# Fitting a nanobody to an almond coiled-coil protein

A phenylalanine sits in a loop of the target, ringed by side chains from the starting nanobody. Close by are a tyrosine, a glutamate and several strands. The target is a protein from almond (Prunus dulcis), annotated as a predicted coiled-coil protein. All structures and binding effects described here are computed, not measured.

Target sequence: MAEHKVQNKYHARDLDPSKLPKGRKPKNQQKKVCMMLPMSICCNTCGNYISEGTKFNSRKEDAAGENYFGEQILRFYFKCTKCSVELVMKTDLQNSDYVVEAGARRNFEP

Starting nanobody (VHH): QVQLQESGGGLVQAGGSLRLSCAASEHISSLYRMGWFRQAPGKEREFVAAIRWSDGITYYADSVKGRFTISRDNAKRTQYLQMSSLKPEDTAVYYCAAALLLPSYRPGLFKLYWGQGTQVTVSS

In silico complex, binder last:
């Protein structure tokens, strides 16, 4: 059962829009999620290898204007464990999987 | 493994109506939503409508809003697509889809299952 996203917006007018990525919500409107990395990845910035199953704190939001089968596509922001660069994943609902959207590449190693 | 059985396709005149049905093969406690996609020759499969199973909230593609209505009969594990004001552009194979919630640590995912498809042809 999927939960409806709950938005708790306070003082949103205090945010500087020029610091927000296009389509990205401010951090106070994103939800914190502890999750396990669903695949192994390699950071594009520093080459760090991060194994499937590594626990991460991430920030979750709806990917504005993206949905599949009436379900909102979700975007997750987290940080490389070595260099702290931002990494981005999205749900890929058609394939019941995630895709790496930015900052890293998926390792398809056995 | 869920199996989906579509029915109700056929040939209809523009402006006419048609009702599609899709039944799941057995009771599914993890059934999250059901709905329809369609695929015209030479085109990609496109979303048409969906209904969330728990509460009946509906979702429609812009191209069908106001003309198509999706509903469900929870006891029969059956969903219905009432199509009205049909246009030749609605001609396609219509596929029933069901999403089952996966028990996992991976938030936001579901598993999709597909029916065999039923042809809808709208003549001008």

Numbering runs sequentially along each chain and follows no antibody scheme. Each candidate is compared with the parent sequence, the best design up to that point, and mutations are carried forward only where stated.

## CDR3 and CDR1 at the interface

Q: Binder F110, in CDR3, rests against target F69, E71 and L93, and its backbone hydrogen-bonds to S96. What does F110H do?

A: The candidate is predicted to bind far more weakly. It cannot be placed reliably on the target. Histidine is smaller and more polar, so in this setting it may replace the phenyl ring's packing poorly.

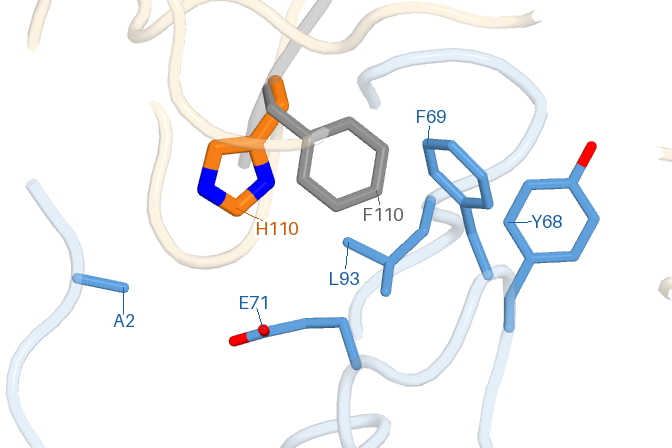
F110H near target F69, E71 and L93, with the old side chain gray, the new one orange and target residues blue. Dashes in these pictures mark polar contacts in a single prediction; the text counts only contacts that most of the models share.

Q: Binder R33, in CDR1, forms a salt bridge with target E71, lies against it and F69, and hydrogen-bonds to the backbone of F69 and G70. What follows from R33A?

A: A large loss of affinity is expected, and no dependable binding geometry emerges. The likely cause is that alanine lacks arginine's reach, charge and side-chain hydrogen bonding.

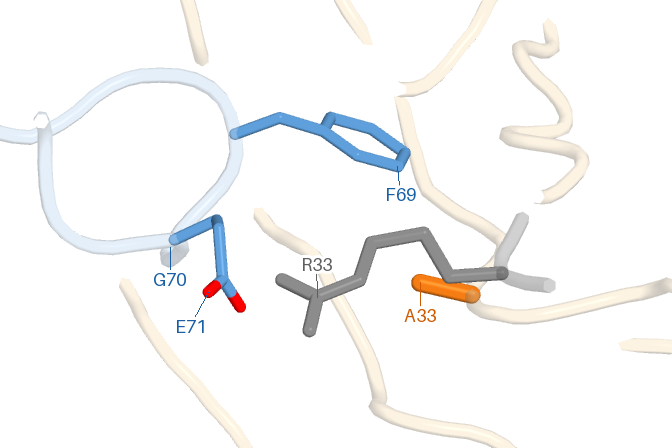
R33A beside target F69, G70 and E71.

Q: In CDR3, binder Y105 has no steady contact, R106 and P107 hydrogen-bond through their backbones to target Y98, P107 meets F76, and F110 meets F69, E71 and L93. How does Y105L+R106E+P107V+F110I fare?

A: It is predicted to destabilize the complex greatly, leaving the new contacts uncertain. The reversed charge, lost proline rigidity and missing aromatic rings could each contribute.

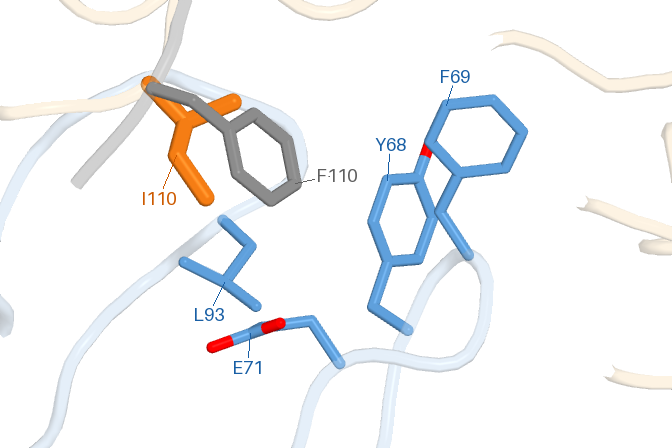
F110I near target Y68, F69, E71 and L93.

Q: Return to binder R33, which engages target F69, G70 and E71. What about R33G?

A: This candidate is predicted to bind much more weakly, with no clear docking position. Like alanine, glycine cannot pair with E71, which suggests that the arginine side chain itself matters.

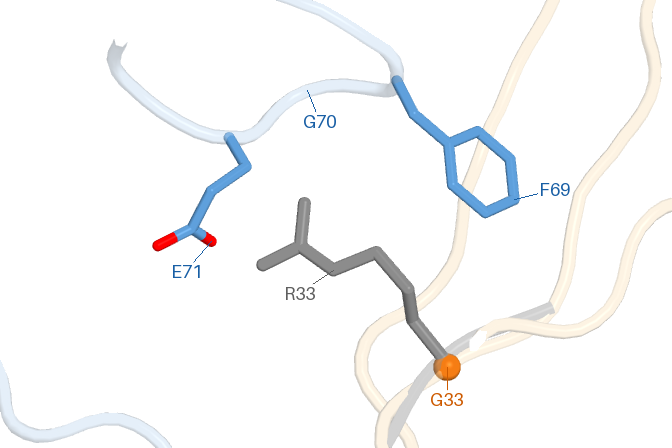
R33G beside target F69, G70 and E71.

Q: Binder L112, in CDR3, lies against target Y68 and F69. Does the isomer swap L112I matter?

A: Yes, it is expected to reduce affinity. I112 keeps Y68 but loses F69, probably because branching nearer the backbone fits these rings less well.

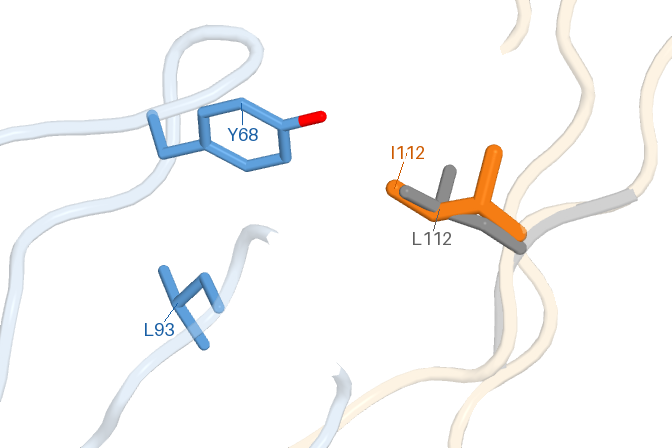
L112I with target Y68 and L93.

## Around the target loop

Q: Binder M34, in CDR1, only grazes target F69. What happens with M34Q?

A: Predicted binding is about the same, and the parent sequence stays. Q34 also just brushes F69, while binder F110 gains contact with target Y68. So marginal a position apparently accepts a polar side chain.

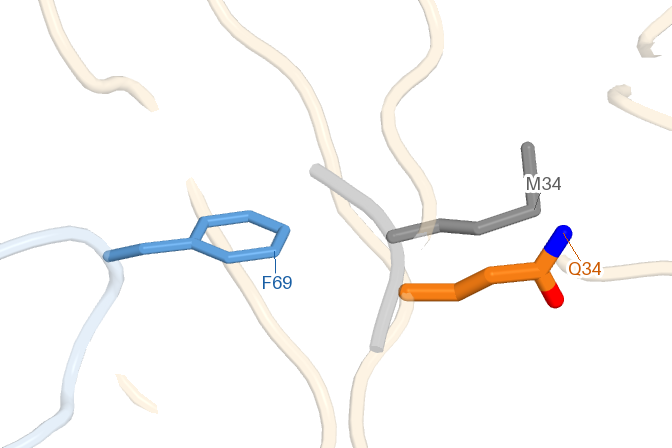
M34Q near target F69.

Q: Binder Y32 hydrogen-bonds to target E71, R33 pairs with that glutamate, R52 in CDR2 has no steady partner, and L109 in CDR3 covers target T91, S96, D97 and Y98. What comes of Y32F+R33Y+R52E+L109I?

A: The set is expected to reduce affinity sharply and yields no trustworthy pose. Removing E71's polar partners while adding a negative charge is a plausible cause, though no single mutation can be blamed.

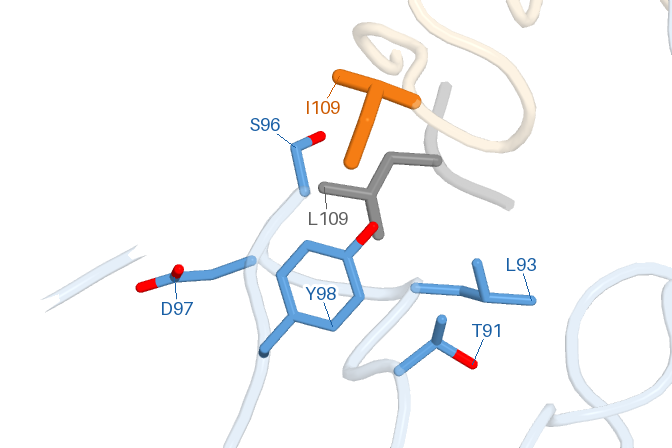
L109I among target T91, L93, S96, D97 and Y98.

Q: In CDR2, binder A50 touches target F69, Y59 touches G70, and I57 has no lasting contact. In CDR3, the R106 backbone bonds to target Y98. How does A50G+I57V+Y59L+R106K compare?

A: It is predicted to bind far more weakly, and its placement is unresolved. Trimming several side chains may leave the target loop poorly supported, but their effects cannot be separated.

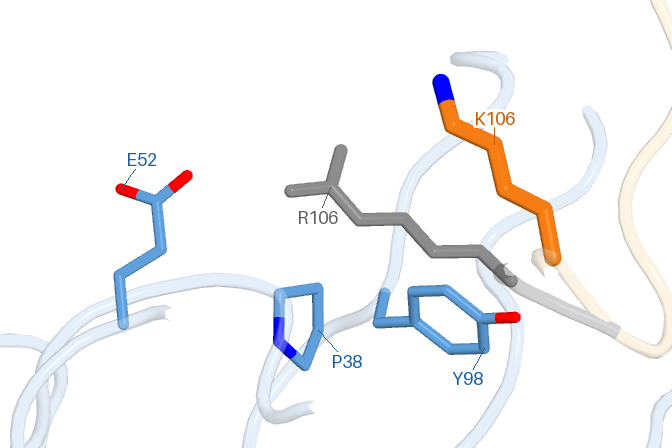
R106K with target P38, E52 and Y98.

Q: Binder R52, in CDR2, makes no consistent contact with the target. What does R52Y do?

A: It is predicted to destabilize the complex. Y52 skims target E71, while binder F37, A50 and Y59 lose their contacts with target Y68, F69 and G70, respectively. The new ring may disturb how the loop is seated.

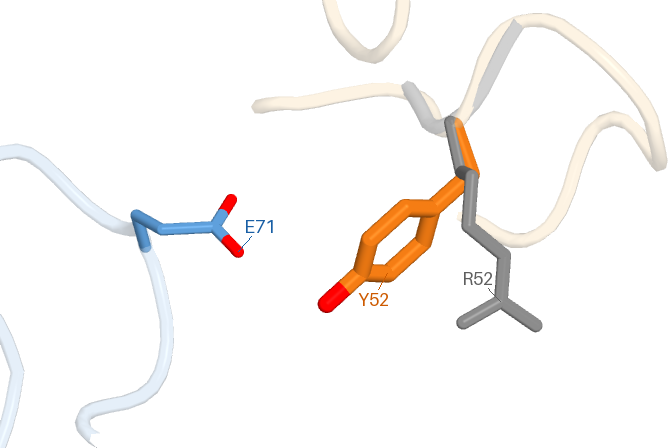
R52Y near target E71.

## CDR3 and the pocket around target F69

Q: Binder P107 sits against target F76, with its backbone bonded to Y98. What is the effect of P107W?

A: Expected affinity is essentially unchanged, so proline stays. W107 keeps both interactions and also reaches target V33 and K60. There seems to be room here, but filling it brings no clear benefit.

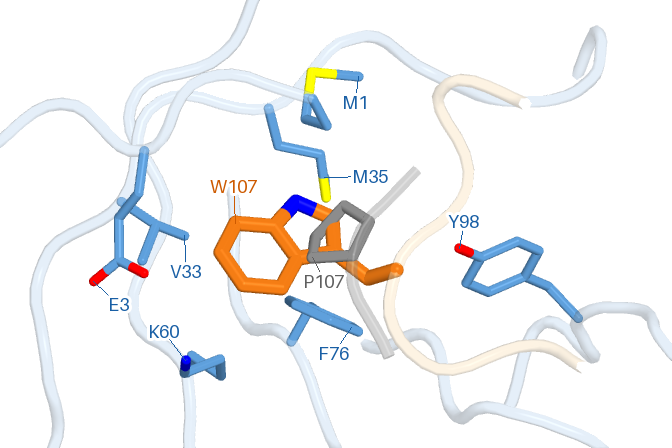
P107W with target V33, K60, F76 and Y98.

Q: Binder G35, in CDR1, scarcely reaches target F69, Y105 has no steady partner, the R106 backbone bonds to target Y98, and L112 meets Y68 and F69. What results from G35I+Y105W+R106Y+L112Y?

A: The candidate is predicted to bind much more weakly, with no reliable arrangement on the target. Added bulk at binder positions 35 and 112 may crowd F69, although this candidate isolates neither.

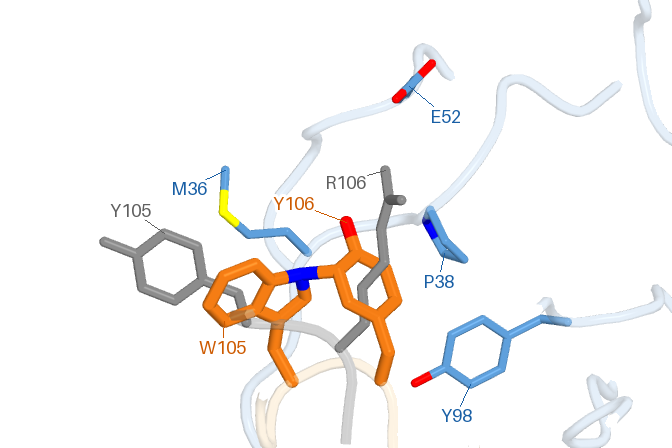
R106Y and Y105W near target M36, P38, E52 and Y98.

Q: Take binder G35 alone, at the fringe of target F69. What does G35P do?

A: The mutation is expected to reduce affinity. P35 has no steady contact and the binder shifts, so that R33 and A50 no longer pack against target F69, nor F37 against Y68. Proline may distort the backbone or take space that glycine leaves open.

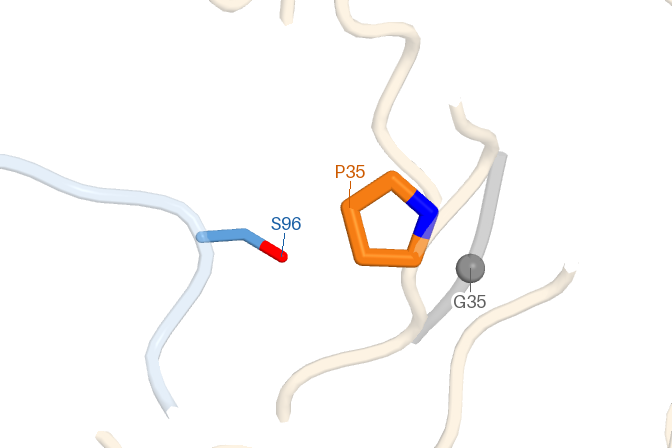
G35P with target S96.

Q: Binder A99, in CDR3, touches target F69. How does A99L fare?

A: It is predicted to bind more tightly and becomes the parent sequence. L99 keeps the contact with F69, while binder F110 loses its own. Leucine probably covers the ring more fully than a methyl group can.

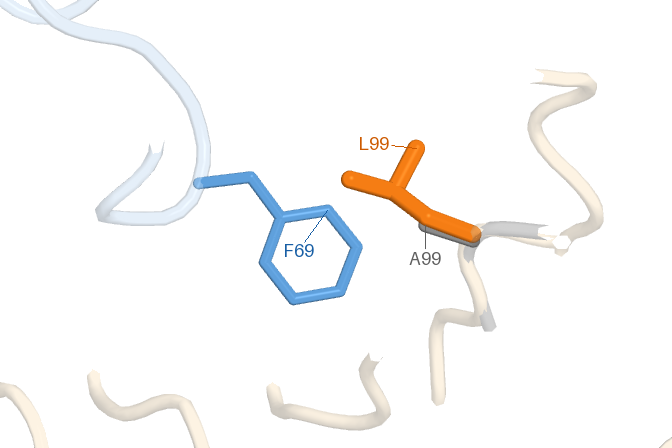
A99L beside target F69.

## The target strands and the neighboring loop

Q: Binder Y59 touches target G70, L102 brushes S96, R106 now leans on Y98, and F110 meets E71 and L93 while bonding to S96. What follows from Y59T+L102T+R106Y+F110H?

A: Together they are predicted to stabilize the complex, and all join the parent sequence. T59 keeps G70, T102 has no steady contact, Y106 lies against target M36 and P38, and H110 retains L93 and the backbone bond to S96. Binder Y105 now meets M36 and forms a backbone-to-backbone hydrogen bond with it, and the L112 backbone bonds to S96. Binder R33 loses its bonds to the loop backbone and its packing against E71.

The new hold on the M36 strand may explain the gain, but no mutation earns individual credit. F110H was very unfavorable alone, so its effect appears to depend on its neighbors.

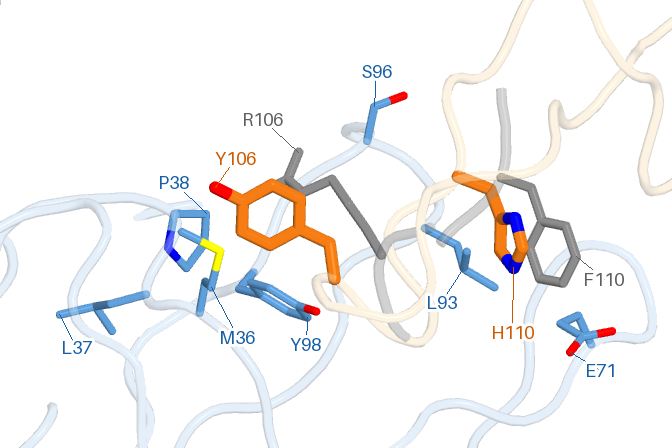
R106Y and F110H with target M36, P38, E71, L93, S96 and Y98.

Q: Binder L112 now contacts target F69 and Q94, and its backbone bonds to S96. What happens with L112Y?

A: This mutation is expected to reduce affinity greatly. Y112 meets target Y68, F69 and L93 but gives up Q94 and the S96 bond, while binder H110 trades L93 for E71. The larger ring probably pushes this part of CDR3 out of place.

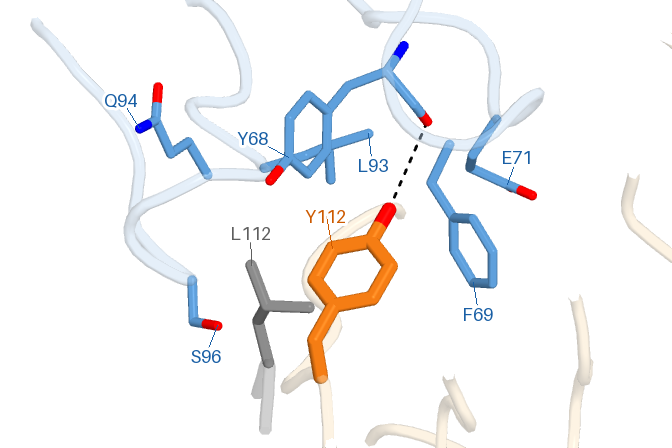
L112Y among target Y68, F69, L93, Q94 and S96.

Q: Binder G35 still makes only glancing contact with target F69. What about G35L?

A: The candidate is predicted to bind far more weakly. L35 hardly touches F69, and although binder W114 gains that ring, R33 and A50 lose it and F37 loses target Y68. The same losses follow G35P, suggesting that glycine leaves room for the loop to settle.

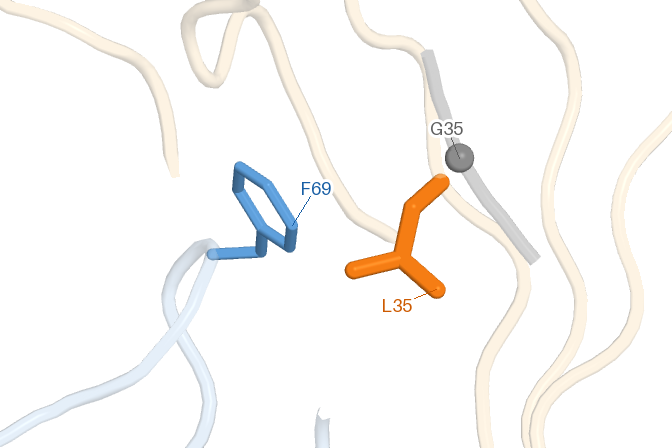
G35L near target F69.

Q: Binder S104, in CDR3, has no persistent contact with the target. What does S104K do?

A: It is expected to enhance affinity and is carried forward. K104 has no steady partner either, so the contacts do not explain the gain.

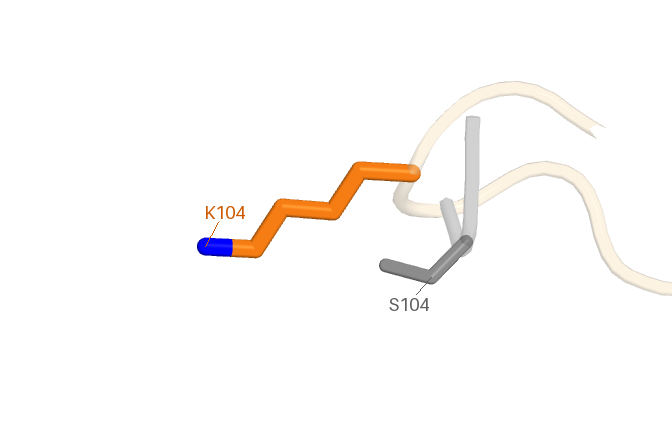
S104K, with no target residue close enough to be drawn.

## The interface as a whole

The best design overall carries Y59T+A99L+L102T+S104K+R106Y+F110H. It is predicted to bind far more tightly than the starting nanobody, and its interface is modelled with confidence.

Final sequence: QVQLQESGGGLVQAGGSLRLSCAASEHISSLYRMGWFRQAPGKEREFVAAIRWSDGITTYADSVKGRFTISRDNAKRTQYLQMSSLKPEDTAVYYCAALLLTPKYYPGLHKLYWGQGTQVTVSS

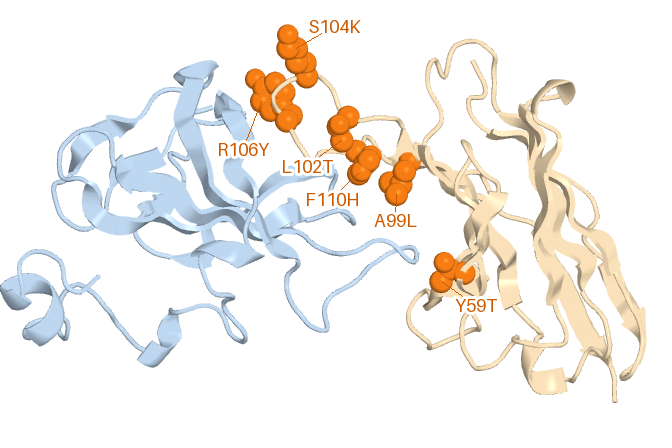
The whole final complex, with the target pale blue, the binder pale orange and side chains that differ from the start as orange spheres.

The predictions favor a hydrophobic pocket for target F69, lined by binder F37, F47, A50, A97, L99 and L112, with leucine preferred to alanine at 99. Beside it, they favor polar partners for target E71: a hydrogen bond from binder Y32 and a salt bridge from R33.

Along the strands, the favored design lays binder Y105 and Y106 around target M36, sets L109 against D97 and Y98, and makes backbone hydrogen bonds from CDR3 to target M36, S96 and Y98. Binder position 107 accepts proline or tryptophan, lysine is favored at 104 for unclear reasons, and histidine at 110 is supported only alongside its accompanying mutations.

The predictions argue against stripping the side chain from binder R33, replacing G35 with proline or a bulky residue, exchanging L112 for isoleucine or tyrosine, and putting tyrosine at 52.